# Substitutions in a minibinder against an ABC transporter ATP-binding protein

The binder covered a surface of an ABC transporter ATP-binding protein where aromatic-rich loops met neighbouring helices, with charged side chains around the rim. The binder itself was a helical protein of 94 residues.

Target sequence: MNAYAASRLHSAPVARRELRVEGLSKQFTSRHGSTMTAVDDVSFRVLPGEVCALLGPSGCGKSTVLRMVAGLEQPSDGSIVLSGREVTGPGRDRGLVFQSYTCFPWLTVRENVAYGLKVTGSTLALREGTVDYFLERVKLTPFADRYPDELSGGMRQRVAIARTLANGPDLLLMDEPFGALDSETRWQMQRLLLDVVRREGMSVLIVTHDVDEALYLADKIVCLSRHPGRVRDILMPPAEKPAQPDELYSVPAFVQLRRQILGMLREEGRSDRPG

Starting binder sequence: SREKKEELYELLQEVIDLLYEAKDKSEGEIEEVIEELDEIFEEIKEELDFDEFEDDIEKFMDRLKKFVSFDELDDLVELFLIFLRDFMSYIADE

Modelled complex:
Amino acid sequence: MNAYAASRLHSAPVARRELRVEGLSKQFTSRHGSTMTAVDDVSFRVLPGEVCALLGPSGCGKSTVLRMVAGLEQPSDGSIVLSGREVTGPGRDRGLVFQSYTCFPWLTVRENVAYGLKVTGSTLALREGTVDYFLERVKLTPFADRYPDELSGGMRQRVAIARTLANGPDLLLMDEPFGALDSETRWQMQRLLLDVVRREGMSVLIVTHDVDEALYLADKIVCLSRHPGRVRDILMPPAEKPAQPDELYSVPAFVQLRRQILGMLREEGRSDRPG
Amino acid sequence: SREKKEELYELLQEVIDLLYEAKDKSEGEIEEVIEELDEIFEEIKEELDFDEFEDDIEKFMDRLKKFVSFDELDDLVELFLIFLRDFMSYIADE
């Protein structure tokens, strides 16, 4: 009966929502003509429905990798393929959620979520059904006619998530999406995000510096070294997550992974010098 | 059509250029930029038939005309640039 829910029963895309990053490199040239390699030969995959986190020390190039996947930064070398098609610039098949600039303040919540659907030529029923569906998923239905300046920071992030998902992307890209929130609100948003992306079968690439956030959200963690950014390790956290993010400390598998990641980060902090 | 898509990109690029210009202007000069934006948006509406976005654009223009500080102006311009880049991404996939 919801037009969006009915439309999902008729979709069967092959290879949809797979991200392949192969040999990805990025060099920047300074004003003095010297070249700095930010990212060197980074390869990883995000399987359909998989949540992948990029994690590493400050300056390791994780946001640069995310911007290249988004098509906002051109690679110096390598390839990015999403759903079998090469990424060459911005596109509707990737939805971005930023820490800041989350909502269009001149639009209501409903209008924010509907924004991208107007381009697709969707029927009015499908468009309204999609908006109602995603507002319900992020628990904002009562606030649909309010403006973003009437919302908390966590609620504005929920609008941004709903708007992005409503456009039907193959891949959700998130750059430190909860970094501006207090810790209780951040835990609430982490639980909400995990529930929503799993219900929708979303492929996700998330950049975070928060080790516990990565362990809670991700099915796969790509750990980057720095100077330059390279894949140092790929970790596979258990898919079953505790009810609360702070309960990770009580689960041996997560405790072990957390210790492994922190050890890696400590080594990267000590290895700034040659040798 | 391809011809209409290319015309839309050119008009949207002019809007983007004007928005960057607005960030550098004084209060009195902003009124001139707003008038130029109104003219371009009318051309977009007449030639390219984007009725679905008319209300959204009018709401942005109303908010822009009512800004109370240059900090608010800068935020509105940045958000509208994101709005337009997302829009251009949607039509690029056609």
């Amino acid at each position: 009966m919801n037009a969006y829910a009915a439309s999902r029963l008729h979709s069967a895309p092959v290879a949809r929502r797979e991200l392949r990053v192969e040999g990805l490199s990025k060099q920047f040239t300074s004003r003095h003509g010297s070249t700095m390699t930010a990212v060197d030969d980074v390869s990883f995959r995000v399987l359909p429905g998989e949540v992948c986190a990029l994690l590493g020390p400050s300056g390791c190039g994780k946001s640069t990798v995310l911007r290249m996947v988004a098509g906002l930064e051109q690679p110096s070398d390598g390839s990015i393929v999403l759903s079998g098609r090469e990424v060459t610039g911005p596109g509707r098949d990737r939805g971005l959620v930023f820490q800041s600039y989350t909502c269009f303040p001149w639009l209501t919540v409903r209008e924010n979520v509907a924004y991208g659907l107007k381009v697709t030529g969707s029927t009015l029923a499908l468009r309204e059904g999609t908006v109602d569906y995603f507002l319900e998923r992020v628990k904002l239905t009562p606030f649909a006619d309010r403006y973003p300046d009437e919302l908390s920071g966590g609620m504005r992030q929920r609008v941004a998530i709903a708007r992005t998902l409503a456009n039907g992307p193959d891949l959700l890209l998130m750059d430190e999406p909860f970094g501006a929130l207090d810790s209780e609100t951040r835990w609430q948003m982490q639980r909400l995000l995990l529930d929503v992306v799993r219900r929708e079968g979303m492929s996700v690439l998330i950049v975070t510096h928060d080790v516990d956030e990565a362990l809670y959200l991700a099915d796969k963690i790509v750990c980057l070294s720095r100077h330059p950014g390279r894949v140092r390790d790929i970790l596979m956290p258990p898919a079953e997550k505790p009810a609360q993010p702070d309960e990770l400390y009580s689960v041996p598998a997560f405790v072990q992974l957390r210790r492994q990641i922190l050890g890696m980060l400590r080594e990267e902090g000590r290895s700034d010098r040659p040798g | 059509s391809r011809e209409k898509k290319e015309e839309l990109y050119e008009l949207l690029q002019e809007v983007i250029d004007l928005l960057y210009e607005a960030k550098d202007k004084s209060e009195g000069e902003i009124e001139e930029v707003i008038e130029e934006l109104d003219e371009i948006f009318e051309e977009i509406k007449e030639e390219l038939d984007f009725d679905e976005f008319e209300d959204d654009i009018e709401k942005f223009m109303d908010r822009l005309k009512k800004f109370v500080s240059f900090d608010e102006l800068d935020d509105l311009v940045e958000l509208f640039l994101i709005f337009l880049r997302d829009f251009m991404s949607y039509i690029a996939d056609e």

All structures and outcomes described here reflect a computed picture of the interface, and none was measured in a laboratory.

In the starting model, binder helix 4 laid L79, F83, F87 and Y90 across a patch that included target F104, W106, Y115 and V119. Binder helix 3 ran alongside, with F60 against target W106 and D56 paired with target K118. Each mutant was compared with the parent sequence, meaning the best design up to that point.

## R85->W

Replacing binder R85 with tryptophan was predicted to stabilize the complex. The arginine, on helix 4, had made no lasting contact with the target. The tryptophan settled against target A70, L72, P90, R94 and L96 and hydrogen-bonded to the R94 backbone. Its broad ring probably suited this largely nonpolar patch better than a flexible cation did. The binder also shifted, with D56 gaining hydrogen bonds to target W106 and Y115 while salt bridges to target R127 and E111 were lost. This mutant became the parent sequence.

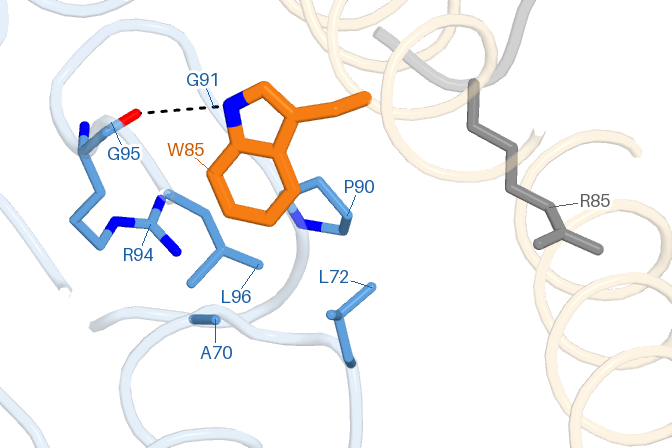
R85->W beside target A70, L72, P90, R94 and L96, with the old side chain in gray, the new one in orange and target residues in blue. Each close-up shows one of several predicted models, with close polar atoms joined by dashes; the text follows the consensus of the predictions, so the two can differ.

## D55->E

The D55->E substitution in binder helix 3 left predicted binding about the same. Neither acid engaged the target consistently, so an extra methylene presumably had little to offer. D55 was kept.

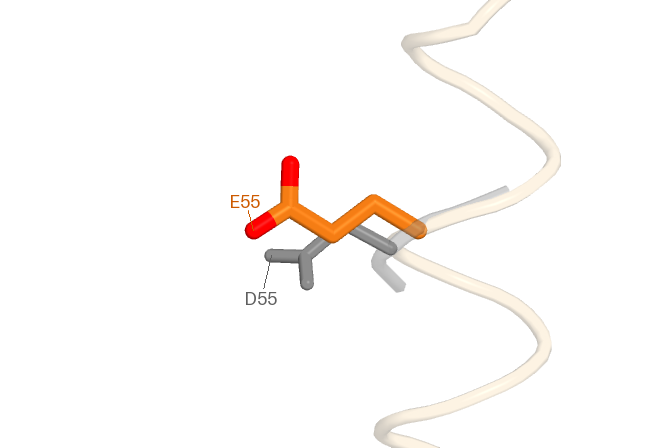
D55->E, with no target residue near enough to be drawn.

## S89->A

The calculation neither favored nor disfavored S89->A in binder helix 4. Serine had rested against target R92, and alanine touched both G91 and R92 in that loop. The hydroxyl appeared dispensable, but the parent sequence retained serine.

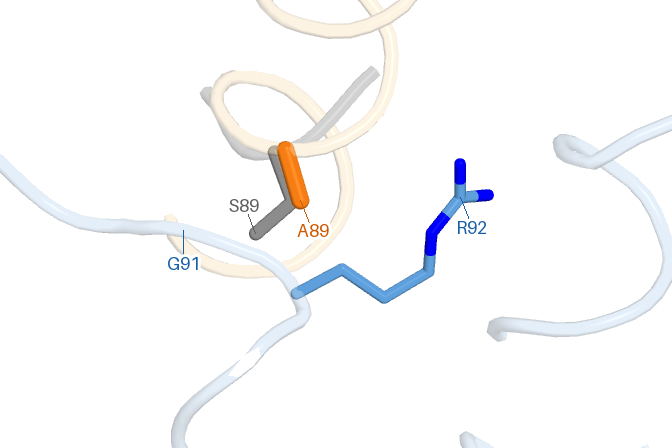
S89->A next to target G91 and R92.

## S89->E

With S89->E at the same position, predicted binding was weaker. Glutamate extended serine's contact with target R92 to G91 and added a hydrogen bond to the R92 backbone, so the contacts did not explain the result. A long, charged side chain may have been costlier to accommodate here than serine or alanine. The substitution was dropped.

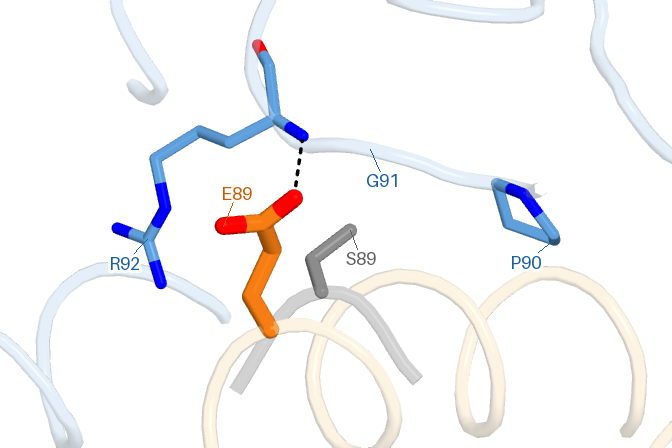
S89->E alongside target P90, G91 and R92.

## I82->D

I82->D, in binder helix 4, was computed to be unfavorable. Isoleucine had sat among target F98, T102, F104 and R163. Aspartate formed a hydrogen bond to T102 and a salt bridge with R163, but lost F104. The new polar interactions probably did not repay the cost of stripping water from a carboxylate among aromatic rings. I82 stayed.

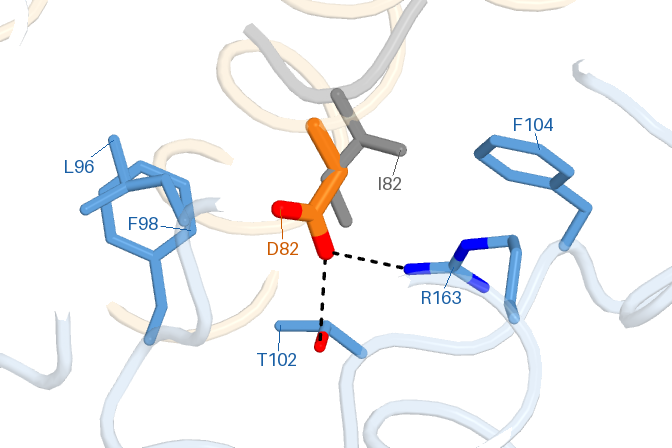
I82->D among target L96, F98, T102, F104 and R163.

## E78->K

The charge reversal E78->K was predicted to destabilize the complex. One turn earlier on helix 4, binder E78 had leaned on target F98 and hydrogen-bonded to S100. Lysine kept only the F98 contact, and binder I82 lost touch with target F104 and R163. Loss of the hydrogen bond was a plausible cause, and the mutant was set aside.

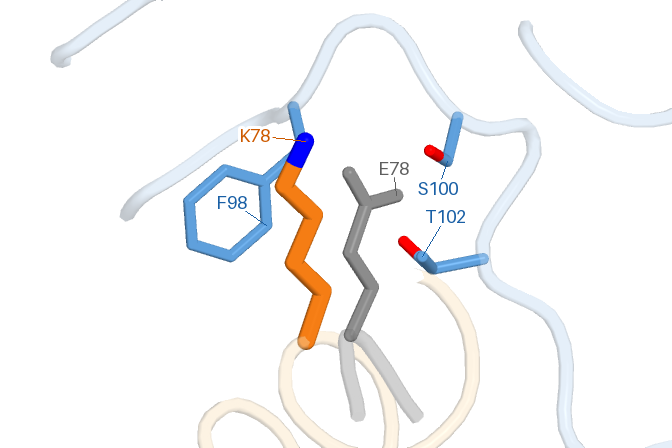
E78->K near target F98, S100 and T102.

## I82->V

Shortening binder I82 to valine made no appreciable difference to predicted binding. Valine still met target F98 and T102, though it no longer reached F104 or R163. Compared with the aspartate result, this suggested that nonpolar character mattered more than full reach. The parent sequence was unchanged.

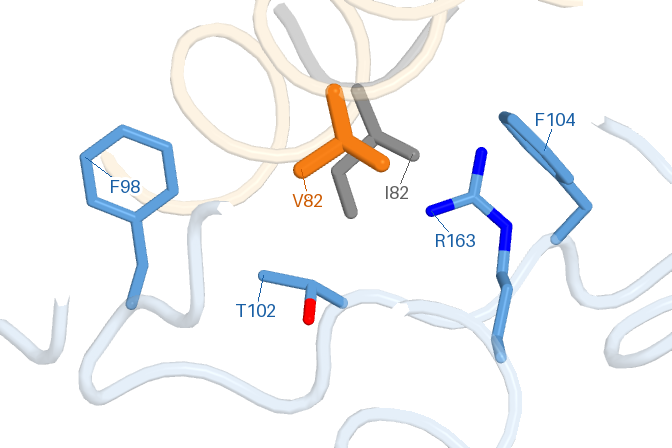
I82->V with target F98, T102, F104 and R163.

## D86->A

The D86->A mutant was expected to bind about as well as the parent sequence. Binder D86, on helix 4, had contacted target Y115 and G116 and hydrogen-bonded to N167, whereas alanine touched only Y115. That hydrogen bond seemed to bring little net benefit, perhaps because aspartate interacts comparably well with water. Alanine was not adopted.

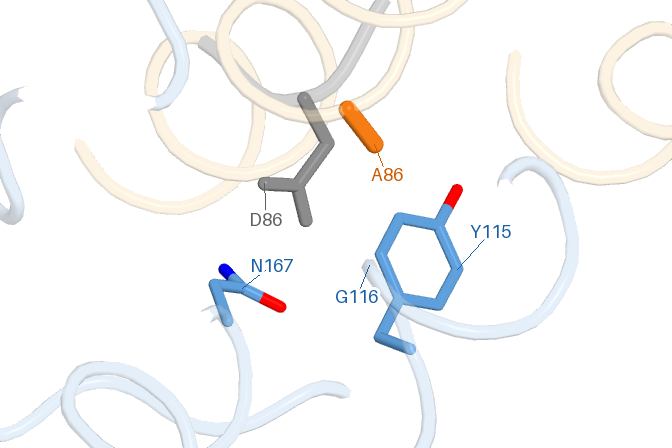
D86->A facing target Y115, G116 and N167.

## D86->T

D86->T was computed to be neutral. Like alanine, threonine kept the contact with target Y115 and gave up G116 and N167. The position appeared to accept small side chains of quite different polarity, and D86 remained.

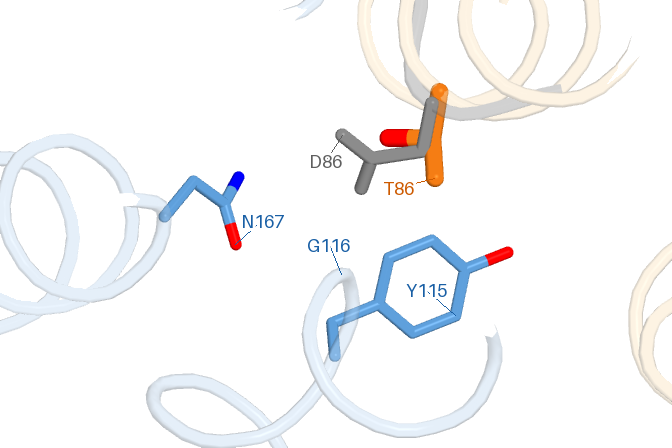
D86->T beside target Y115, G116 and N167.

## A92->R

Predicted binding was far stronger with A92->R, near the end of binder helix 4. Alanine had no regular partner on the target, while arginine reached a target loop and hydrogen-bonded to T88. Elsewhere, binder Y9 gained a hydrogen bond to the target P90 backbone, and binder D75 met target S100. Binder E52 exchanged a backbone hydrogen bond with target K118 for a salt bridge, although binder F53 left target Y115 and K118.

The long side chain may have anchored this end of the helix, with the accompanying adjustments possibly contributing to the large gain. The mutant, carrying R85->W/A92->R, became the parent sequence.

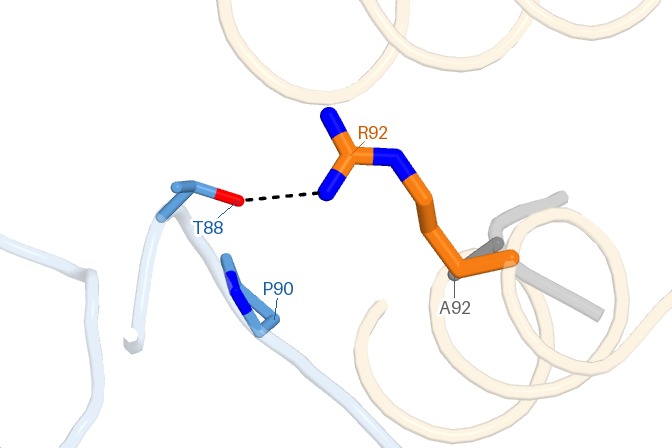
A92->R with target T88 and P90.

## L79->F

The calculation disfavored L79->F in binder helix 4. Leucine had fitted against target T102, C103 and F104, and phenylalanine traded C103 for W106. Meanwhile binder D56 lost its packing against target W106, and binder E52 lost its salt bridge to target K118. Despite some new contacts elsewhere, the larger, rigid ring may have disturbed the seating of helix 3. Leucine was retained.

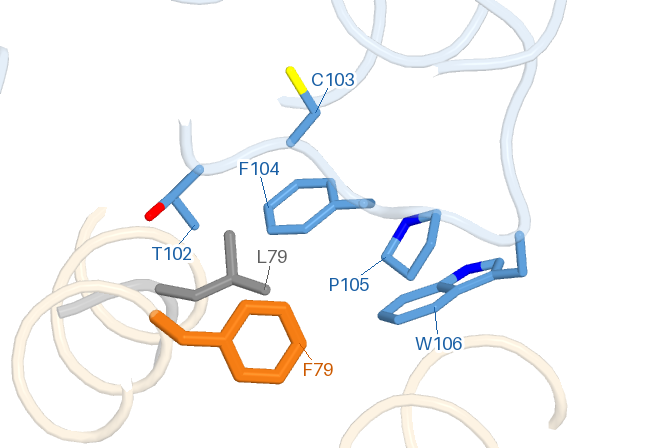
L79->F along the target loop from T102 to W106.

## D75->E

The D75->E mutant was expected to be a weaker binder. Aspartate, early in binder helix 4, had rested on target S100, but glutamate only grazed S100, Y101 and T102. With the charge unchanged, the extra length or flexibility probably fitted this loop less well. The substitution was not carried forward.

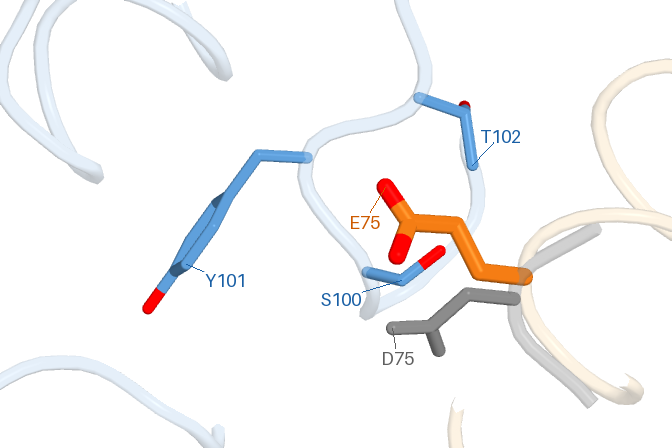
D75->E near target S100, Y101 and T102.

## I82->K

I82->K was predicted to destabilize the complex greatly. In the current parent sequence, binder I82 lay against target L96, F98 and T102. Lysine exchanged that packing for hydrogen bonds to target T164 and the L96 backbone, and brought its positive charge up against target R163. As with aspartate, burying a charge was probably costly, and repulsion from R163 may have added to the penalty. I82 was kept.

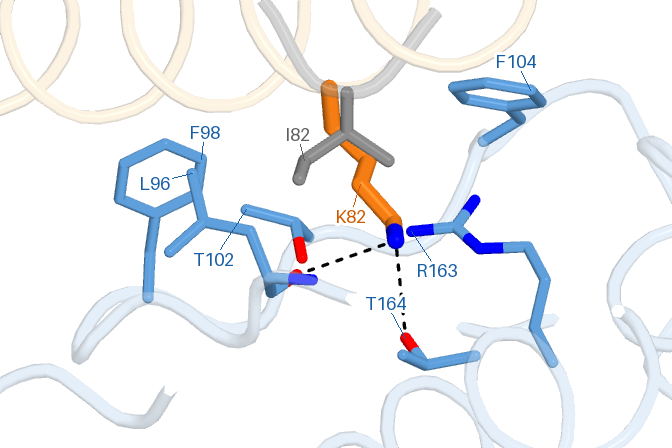
I82->K among target L96, F98, T102, R163 and T164.

## L79->Q

L79->Q was computed to be highly unfavorable. Binder L79 had covered target T102, C103 and F104, but the mutant could not be placed reliably on the target, so its contacts were unknown. Together with the phenylalanine result, this suggested a site suited to both the shape and the nonpolar character of leucine. The mutant was discarded.

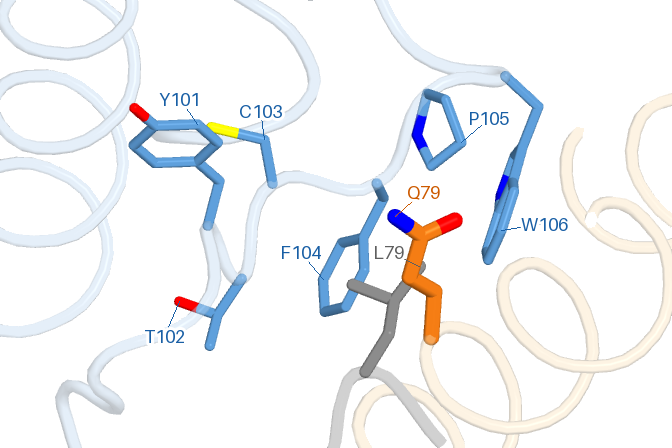
L79->Q with the target loop from Y101 to W106.

## E78->L

Predicted binding was weaker after E78->L. Leucine preserved the contact with target F98 but could not replace glutamate's hydrogen bond to target S100. Lysine had lost the same bond, which supported the inference that it mattered. Binder E78 stayed in place.

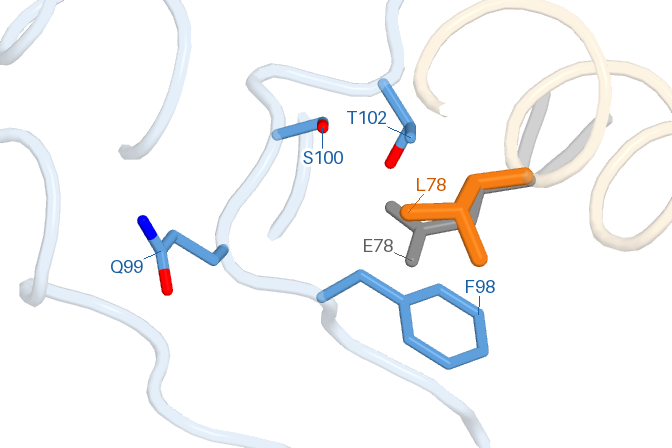
E78->L beside target F98, Q99, S100 and T102.

## The R85->W/A92->R design

The best design overall carried R85->W/A92->R. Its predicted binding was far stronger than that of the starting design, and its interface was modelled with confidence.

Final binder sequence: SREKKEELYELLQEVIDLLYEAKDKSEGEIEEVIEELDEIFEEIKEELDFDEFEDDIEKFMDRLKKFVSFDELDDLVELFLIFLWDFMSYIRDE

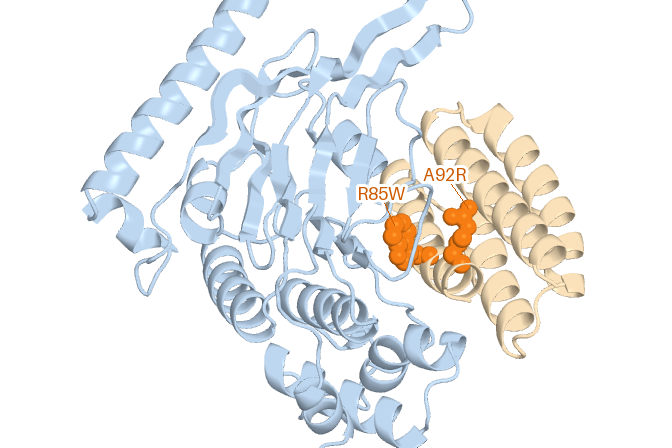
The whole final complex, with the target in pale blue, the binder in pale orange and the R85->W/A92->R side chains as orange spheres.

## What the predictions favored on this target

Binder helix 4 carried most of the modelled interface. The predictions favored tryptophan at binder position 85, against target A70, L72, P90 and L96, and arginine at 92, within reach of target T88. They also preferred aliphatic side chains near target F98 and F104, namely leucine at binder position 79 and isoleucine or valine at 82. Beside target S100, binder D75 and E78 fared better than the replacements tried. Binder D56, F60, F83 and F87 covered target F104, W106 and Y115, but were never varied.

Binder position 55 accepted either acid, and 86 and 89 tolerated the small side chains tried. The calculation argued most strongly against lysine at 82 and glutamine at 79. It also disfavored aspartate at 82, phenylalanine at 79, lysine or leucine at 78, and glutamate at 75 or 89, even where the substitution added a hydrogen bond or salt bridge.